The target is a YbaK/aminoacyl-tRNA synthetase-associated domain-containing protein from the TACK group.

Target sequence: MKPLNLKRFEEELKRKGVRYRLIKLRTRTVSSRDVARHAEGEVKEDEVCKTVILKGDRGNLYAVLTLGYRKVNLNLVGRLVGQKVRLASLEELEDEGLKPGAVCPLTVNAQLIVDEEVFSKEKVNFSSGSEYHGVEIKPQDLYKLVDFVRARVSIPLEAER

Starting binder sequence: MERVRELMELVAELFANGQVDPDDLEQVRALVEEVVKRAKTEEEKRALLELIGAALASGLPLR

A model of the two together, with the target as the first chain:
Amino acid sequence: MKPLNLKRFEEELKRKGVRYRLIKLRTRTVSSRDVARHAEGEVKEDEVCKTVILKGDRGNLYAVLTLGYRKVNLNLVGRLVGQKVRLASLEELEDEGLKPGAVCPLTVNAQLIVDEEVFSKEKVNFSSGSEYHGVEIKPQDLYKLVDFVRARVSIPLEAER
Amino acid sequence: MERVRELMELVAELFANGQVDPDDLEQVRALVEEVVKRAKTEEEKRALLELIGAALASGLPLR
Repeated sequence: MKPLNLKRFEEELKRKGVRYRLIKLRTRTVSSRDVARHAEGEVKEDEVCKTVILKGDRGNLYAVLTLGYRKVNLNLVGRLVGQKVRLASLEELEDEGLKPGAVCPLTVNAQLIVDEEVFSKEKVNFSSGSEYHGVEIKPQDLYKLVDFVRARVSIPLEAER
Repeated sequence: MERVRELMELVAELFANGQVDPDDLEQVRALVEEVVKRAKTEEEKRALLELIGAALASGLPLR
């Protein structure tokens, strides 16, 4: 498991000159709507991101950062990275030392893909890697923080319901 | 108590992050089997299954 440290995380954001807001969650959440309901302070549901872990057929690990109301399209990711991908199982996450509640897109040991739709927002939030804490930043500040591929890899979730 | 909290947070994050597709019956069944295996008491099992049920019913925001 990769160690995550909120204090070190904040120090890195400050060192990089990134404005951010910590978001404390009062309770466990299962959806972006729940994050918006249970955050201390204002959080808009359509600004909440999620990080989806994918496993490629050749064994590569990918992390996709997208909006909570979007669905990662495995075919689009597969075309982007040149191999078939699937959602990593709970066992695979644990074997890689990943805990879903602690997966931060900025620190996860995986090839990061940031979905194009994330950049349609003035601000977004995602897990800091610490329990019950998210972080809010401007999406353009991701370029200051982490290496990633920017691509369209999501579809509307509502199109499948 | 802390083990139960960890398990509940794990389940919540799996759904919140789209790491389990609620429309993929095999993934949902696999998750249910895993939580049943990890639950130590009937109370823990009930809490975890209720969380999974809530996640399945919640859906994502409509547009």

Every structure and binding outcome here is a prediction from a computed model, not a measurement.

The first variant has aspartate in place of Glu9, a residue in the binder's first helix that only grazes the target's Arg28. The predicted change in binding is a decrease. Asp9 forms a salt bridge with target Arg28 and rests on Pro100, but it also brings its negative charge near the target's Glu131. The binder's Phe15 and Glu34 gain contacts, while its Leu14 leaves target Pro100 and its Asp21 loses a salt bridge to target Lys71. The repulsion and the losses probably outweigh the gains, so the starting design stays.

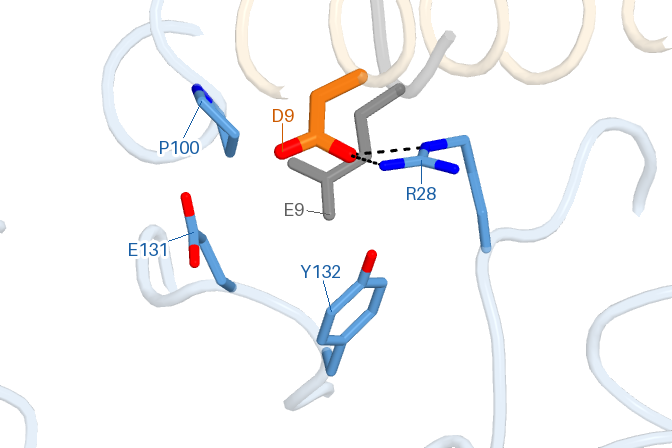
Aspartate in place of Glu9, with the old side chain in gray, the new one in orange, and target residues Arg28, Pro100, Glu131 and Tyr132 in blue. Only one of the repeated predictions is pictured each time, with dashes for its possible hydrogen bonds; the description keeps to bonds found in a majority of the models.

Two mutations come together at the binder's tail: phenylalanine in place of Leu62 and glutamate in place of Arg63. Leu62 has no lasting contact with the target, and Arg63 just brushes the target's Tyr69. With this pair, the predicted hold of the binder on the target is about the same. The pose shifts, but neither new residue settles against the target, which suggests the tail contributes little in this design. The pair is not kept.

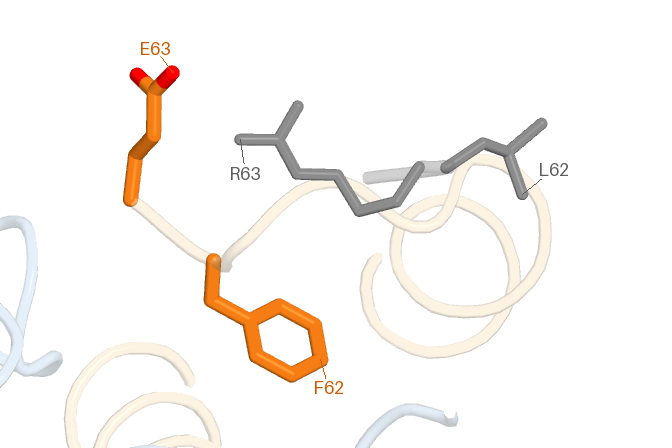
Phenylalanine in place of Leu62 and glutamate in place of Arg63, with the old binder laid onto the new pose and no target residue near enough to draw.

The next variant puts tyrosine in place of Glu9, again changing the residue at the edge of the target's Arg28. It is predicted to bind about as tightly as the best design so far. The ring lies against target Arg28 and Val30, and the binder's Glu6 picks up a salt bridge with Arg28. However, the binder's Asn17 loses its hydrogen bond to the backbone of target Thr51. The changes seem to add up to little, and Glu9 stays.

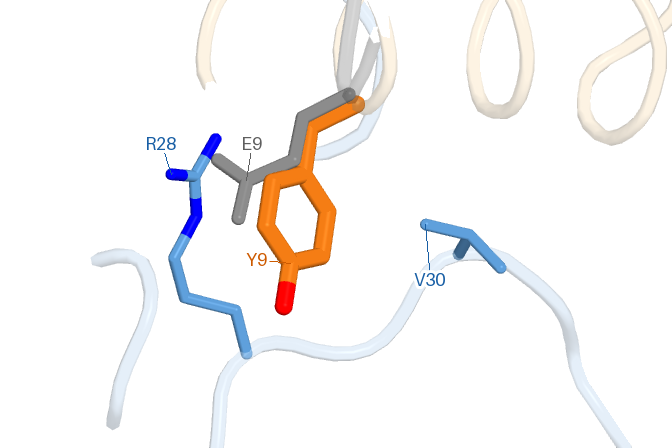
Tyrosine in place of Glu9 beside target Arg28 and Val30, with the old binder laid onto the new pose.

Glutamate goes in place of Asp23, which sits in the loop after the binder's first helix and has no steady partner on the target. The computed effect is a decrease in binding. The model cannot place this variant with confidence, and the contacts offer no explanation. Aspartate may help shape the loop in a way that the longer glutamate cannot. Asp23 is retained.

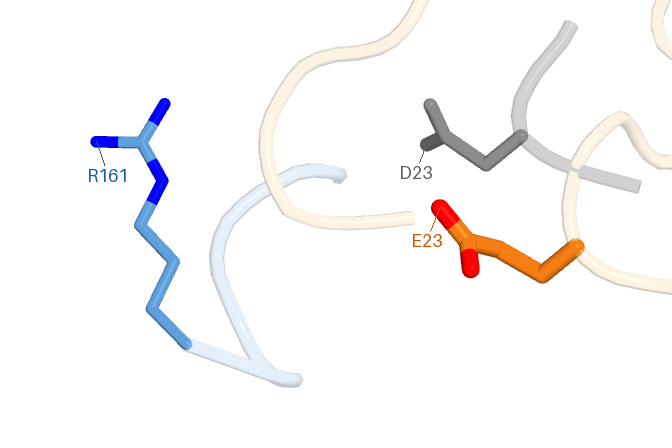
Glutamate in place of Asp23, shown with target Arg161.

Glycine goes in place of Asn17, the residue at the end of the binder's first helix that hydrogen-bonds to the backbone of target Thr51. With this mutation, the modelled hold on the target tightens. The pose shifts, Gly17 makes only glancing contact with target Lys50 and Val52, and the binder's Ala16 comes off target Val30. No new contact accounts for the gain. Removing the side chain, or freeing the backbone where the helix turns into the loop, may let the binder seat more comfortably against the target's strand. This variant becomes the best design so far.

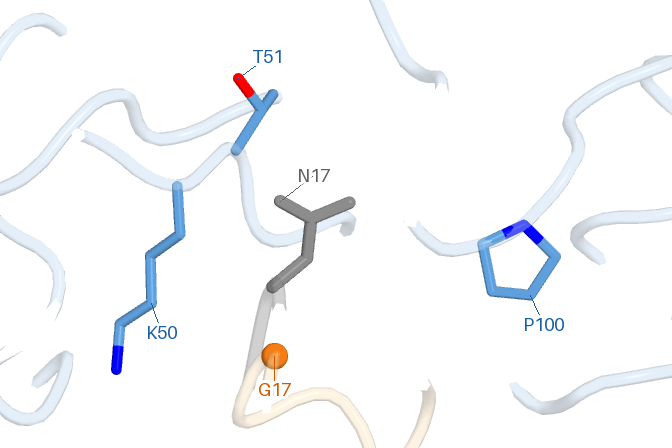
Glycine in place of Asn17, shown with target Lys50, Thr51 and Pro100.

On the Gly17 design, glutamate goes in place of Gln19. This binder loop residue hydrogen-bonds to the backbone of target Ile53 and Ala88 and lies against Ile53 and Leu93. The variant is predicted to bind far less tightly than the best design so far, and it has no reliable pose. Glutamate has nearly the shape of glutamine, but it cannot donate a hydrogen bond from its charged side chain, and that charge would sit among nonpolar groups. The site probably needs the neutral amide, and Gln19 stays.

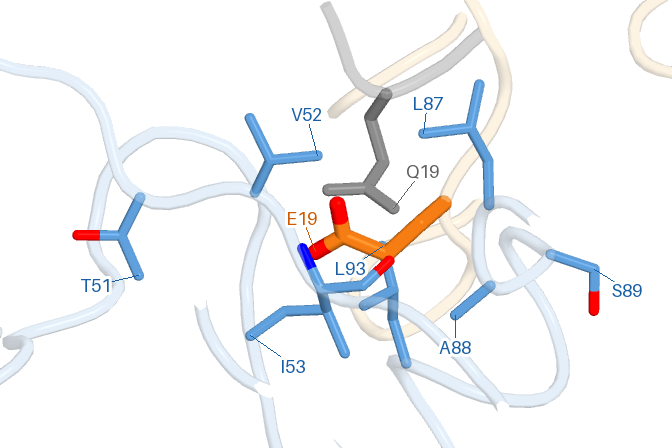
Glutamate in place of Gln19, laid onto the earlier pose among target residues including Ile53, Ala88 and Leu93.

Another variant has proline in place of Gln19, changing the same link to target Ile53, Ala88 and Leu93. The predicted result is a large decrease in binding, again with no dependable pose. Proline has no side-chain group to bond with the target's backbone, and its ring restricts the loop. Either could undo the fit, and the mutation is dropped.

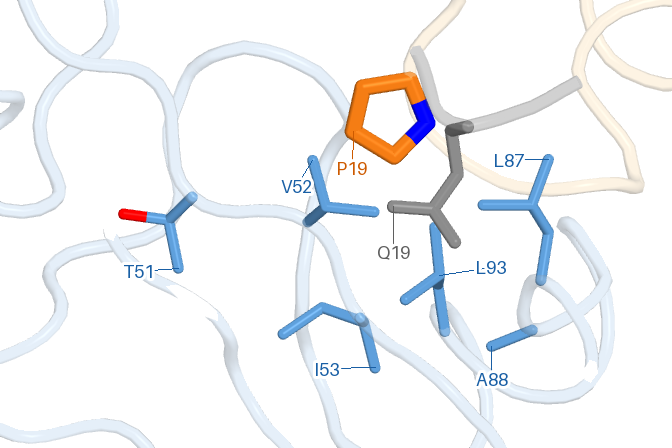
Proline in place of Gln19, shown with target Thr51, Val52, Ile53, Leu87, Ala88 and Leu93.

Aspartate goes in place of Glu13, which reaches from the binder's first helix to form a salt bridge with target Arg28 and touch Val30 and Pro100. The binder's predicted hold is essentially unchanged. Asp13 keeps the salt bridge and the Val30 contact but no longer meets Pro100. That contact appears dispensable for this residue, and with nothing gained, Glu13 remains.

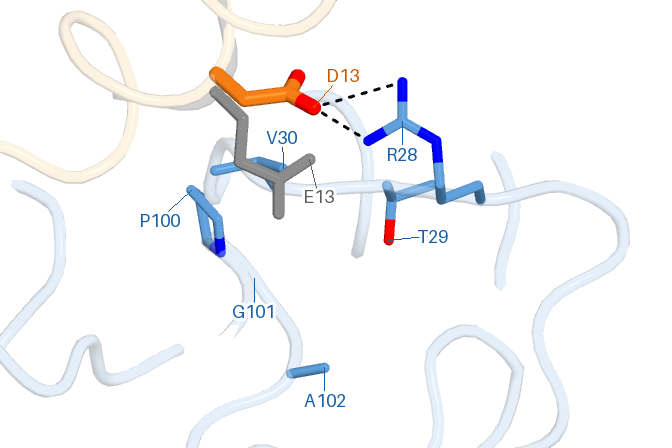
Aspartate in place of Glu13, shown with target residues including Arg28, Val30 and Pro100.

Arginine goes in place of Glu9, which in the Gly17 design forms a salt bridge with target Arg28. The variant is expected to bind about as tightly as the best design so far. Arg9 lies against target Arg28 despite their like charges, and the binder's Glu6 takes over the salt bridge. A spare acid one helical turn away probably cushions the charge reversal. The mutation is not carried forward.

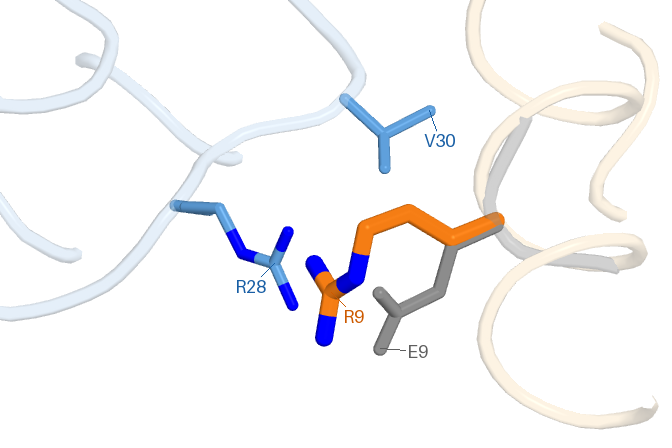
Arginine in place of Glu9, shown with target Arg28 and Val30.

The next variant combines valine in place of Glu9 with methionine in place of Arg38. Glu9 pairs with target Arg28, while Arg38, in the binder's second helix, leans on target Leu90 and pairs with Glu94. Predicted binding decreases. Val9 still touches target Arg28 and Met38 still touches Leu90, but both salt bridges are gone. Nonpolar contact seems not to make up for them, although the blame cannot be divided between the two mutations. Neither is kept.

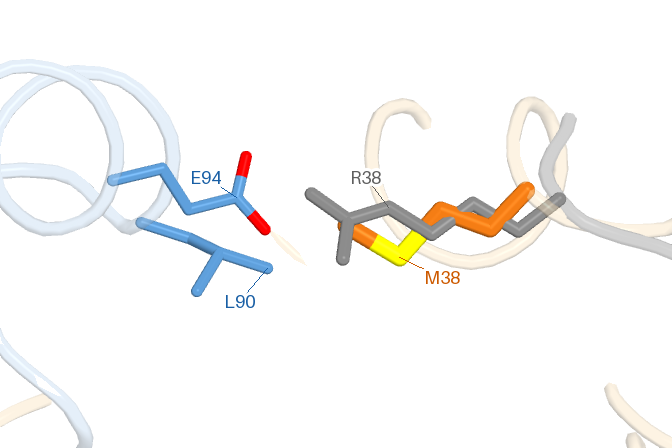
Methionine in place of Arg38, shown with target Leu90 and Glu94.

Asparagine goes in place of Asp21, a binder loop residue that in the current design only skims target Lys71 and Leu87. With this mutation, the predicted hold loosens greatly. Asn21 skims the same two residues, so the contacts do not explain the size of the loss. The negative charge may matter for attraction to the nearby lysine or for the shape of the binder's own loop. Asp21 stays.

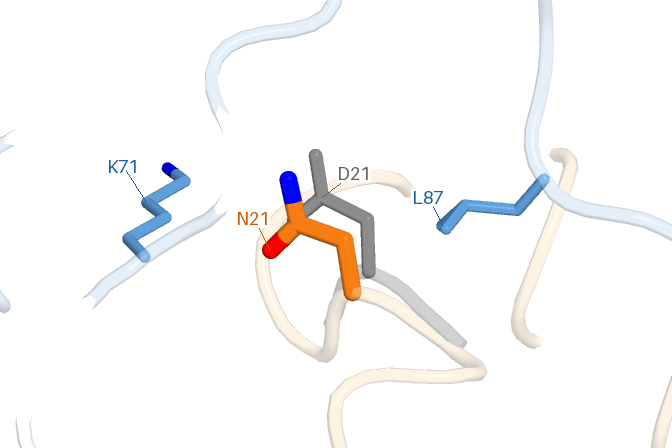
Asparagine in place of Asp21, shown with target Lys71 and Leu87.

Two mutations fall in the binder's first helix: methionine in place of Leu10 and arginine in place of Glu13. Leu10 rests on target Leu90 and Pro100, and Glu13 pairs with target Arg28 while touching Val30 and Pro100. This variant is computed to bind less tightly than the best design so far. Met10 keeps only the Leu90 contact. Arg13 touches target Val30, Lys99 and Pro100 and finds a salt bridge with Glu131, but it sits close to the like-charged Arg28. The pose shifts, giving the binder's Gly17 and Glu34 new hydrogen bonds while its Gln19 loses the one to target Ala88. That loss and the repulsion are plausible causes, though neither mutation is isolated here. Both are dropped.

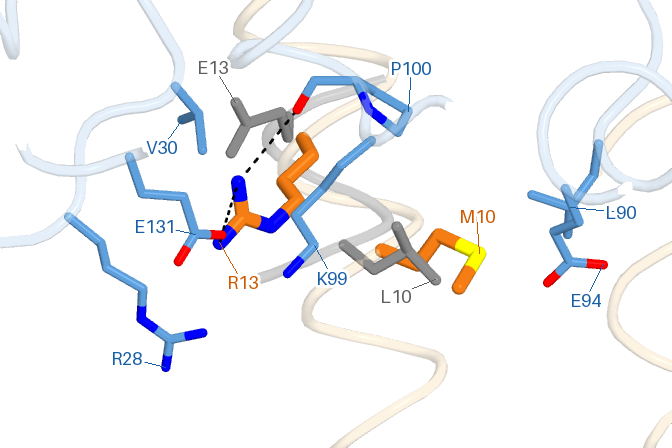
Methionine in place of Leu10 and arginine in place of Glu13, shown with target residues including Arg28, Leu90, Pro100 and Glu131.

Lysine goes in place of Arg38, the binder residue that touches target Leu90 and pairs with Glu94. There is no appreciable change in predicted binding. Lys38 keeps the salt bridge and gives up the Leu90 contact, which suggests that the positive charge is the more useful feature here. Arg38 is left as it is.

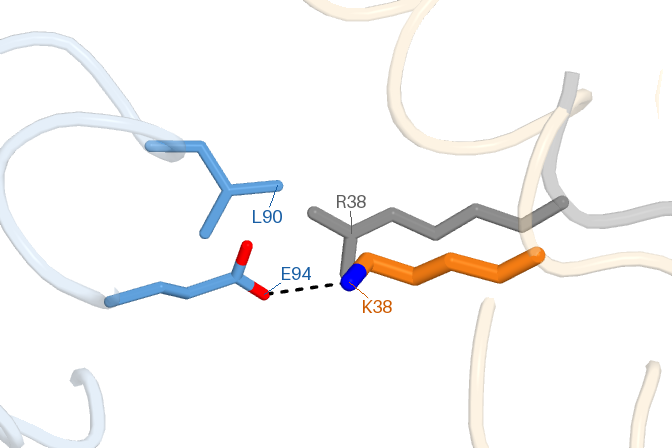
Lysine in place of Arg38, shown with target Leu90 and Glu94.

The next variant has isoleucine in place of Gly18 and histidine in place of Arg38. Gly18, in the binder's loop, lightly touches target Lys50, Val52 and Leu87, and Arg38 meets target Leu90 and Glu94. The modelled hold loosens sharply, and the binder's position becomes uncertain. A branched side chain may crowd the target's strands or distort the turn, and the shorter, mostly neutral histidine is a poor partner for Glu94. Either or both could be responsible, and neither is kept.

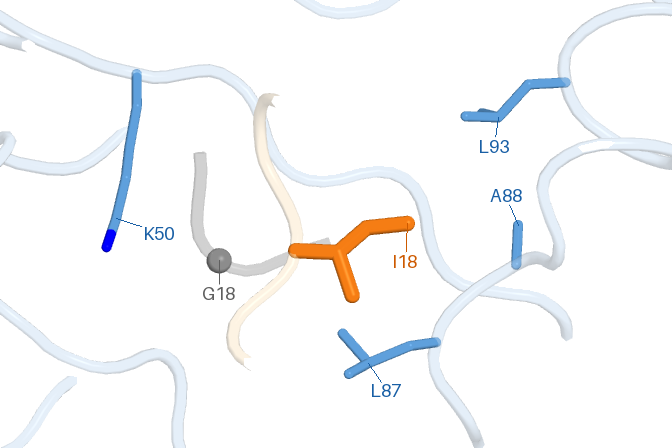
Isoleucine in place of Gly18, laid onto the earlier pose with target Lys50, Leu87, Ala88 and Leu93.

Serine in place of Leu14 comes together with tryptophan in place of Gln19. Leu14, in the binder's first helix, covers target Leu90 and Pro100, and Gln19 bonds to the backbone of target Ile53 and Ala88. The variant is predicted to bind far less tightly than the best design so far, with no trustworthy pose. Serine would leave a nonpolar patch poorly covered, and the bulky tryptophan cannot copy glutamine's hydrogen bonding. The earlier results at position 19 suggest that losing the glutamine could be enough, so the cost of Ser14 is unknown. The pair is discarded.

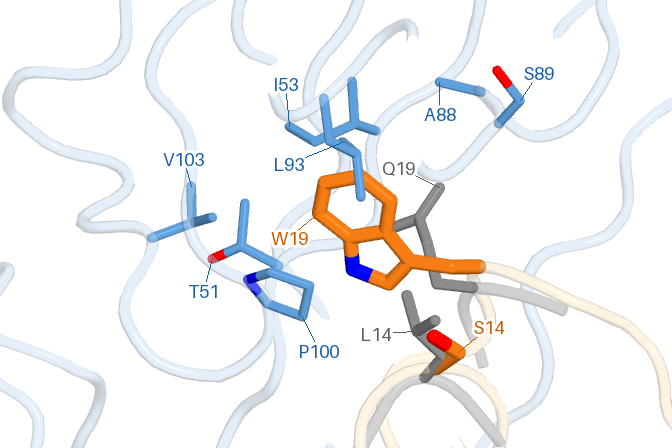
Serine in place of Leu14 and tryptophan in place of Gln19, laid onto the earlier pose with target residues including Ile53, Ala88, Leu93 and Pro100.

Two neighbours in the binder's first helix change next, with leucine in place of Ala12 and alanine in place of Glu13. Ala12 makes no consistent contact, while Glu13 pairs with target Arg28 and touches Val30 and Pro100. The predicted change in binding is an increase. Leu12 reaches target Val30, and Ala13 keeps both nonpolar contacts without the salt bridge. At the tail, the binder's Arg63 gains a backbone hydrogen bond with target Ser32, though it comes near the like-charged Arg33. A more hydrophobic helix face probably suits Val30 and Pro100, but the credit belongs to the pair. Both mutations join Gly17 in the best design so far.

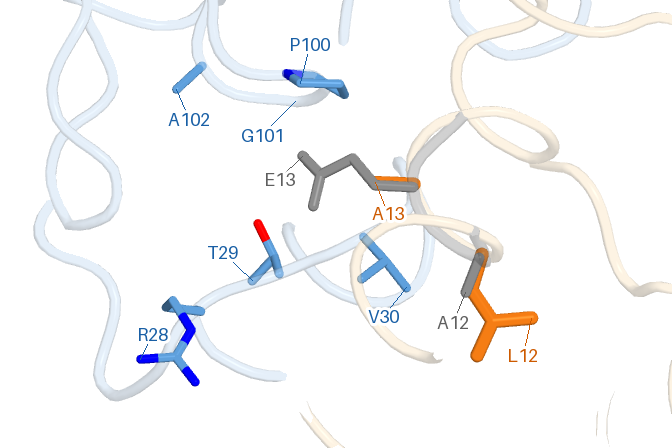
Leucine in place of Ala12 and alanine in place of Glu13, shown with target residues including Arg28, Val30 and Pro100.

Proline in place of Gln19 is tried on this updated design, where the glutamine still bonds to target Ile53 and Ala88 and touches Leu93. The predicted hold loosens drastically, and the model again finds no convincing pose. The revised helix apparently cannot compensate for the missing amide or the stiffer loop. Gln19 stays.

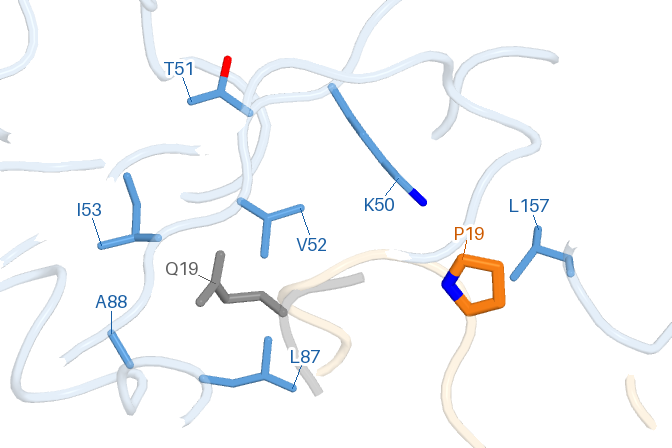
Proline in place of Gln19, laid onto the earlier pose with target residues including Val52, Ile53, Leu87 and Ala88.

Methionine goes in place of Leu10, this time alone, at the binder position that covers target Leu90 and Pro100. The variant is expected to bind about as tightly as the best design so far. Met10 touches only Leu90. The binder's Asp21 also loses a salt bridge it had regained with target Lys71, and its Arg38 slips off target Leu90. Another hydrophobic side chain seems acceptable here, which hints that Arg13 was the costlier mutation in the earlier pair, although the background differs. Leu10 is retained.

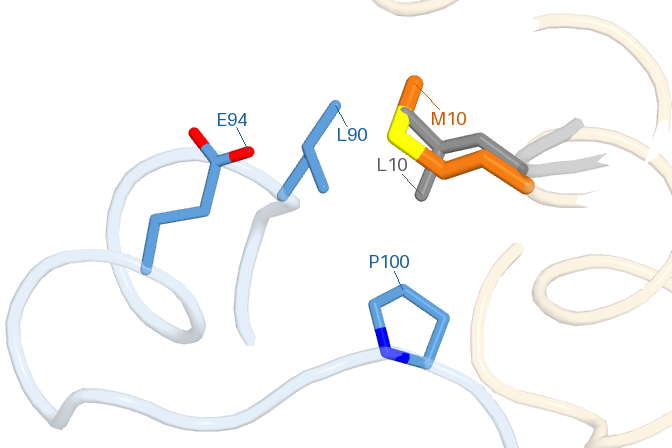
Methionine in place of Leu10, shown with target Leu90, Glu94 and Pro100.

Glutamine goes in place of Ala54, which lies in the binder's third helix and has no stable contact with the target. Computed binding increases. Gln54 has no stable contact either, and the binder loses both the salt bridge from its Asp21 to target Lys71 and the backbone bond from its Arg63 to target Ser32. The contacts do not explain the gain, which may come indirectly through the binder's own structure. The mutation is kept.

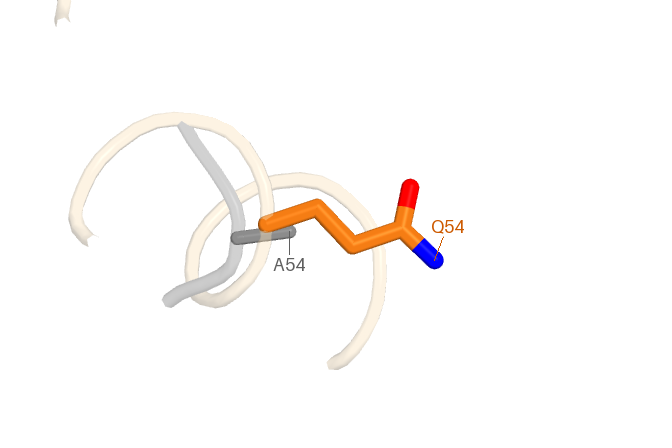
Glutamine in place of Ala54, with no target residue near enough to draw.

That variant is the best design overall. It carries Leu12, Ala13, Gly17 and Gln54, has a confidently modelled interface, and is predicted to bind far more tightly than the starting design.

Final binder sequence: MERVRELMELVLALFAGGQVDPDDLEQVRALVEEVVKRAKTEEEKRALLELIGQALASGLPLR

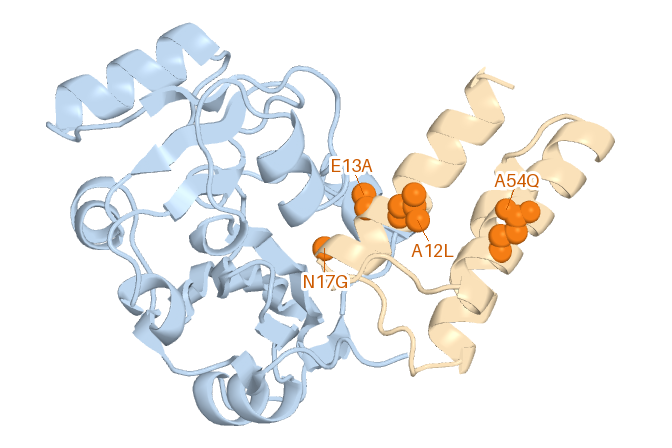
The whole final complex, with the target in pale blue, the binder in pale orange, and the side chains that differ from the start as orange spheres.

For this target, the predictions favor a binder with a glutamine at position 19, bonding to the backbone of target Ile53 and Ala88 and lying against Leu93. They favor a compact loop around it, with glycine at 17, and give no reason to change Gly18. Asp21 and Asp23 are best left alone, since even conservative replacements lower predicted binding for reasons the contacts do not reveal.

The binder's first helix does best with a nonpolar face. Leu10 and Leu14 cover target Leu90 and Pro100, Leu12 and Ala13 cover Val30, and Ala16 meets Ser31. Position 10 also accepts methionine. At the edges, the predictions favor a positive side chain at 38 for target Glu94, while position 9 takes glutamate, tyrosine or arginine beside target Arg28. The binder's Arg63 ends up paired with target Glu45 and resting on Tyr69 and Leu157, but its value in that pose is untested. Glutamine is preferred to alanine at 54, away from the interface.

The predictions argue most strongly against glutamate or proline at 19 and asparagine at 21. They also disfavor aspartate at 9 and glutamate at 23. On the weaker evidence of paired mutations, they discourage tryptophan at 19, serine at 14, bulk at 18, arginine at 13 and an uncharged residue at 38.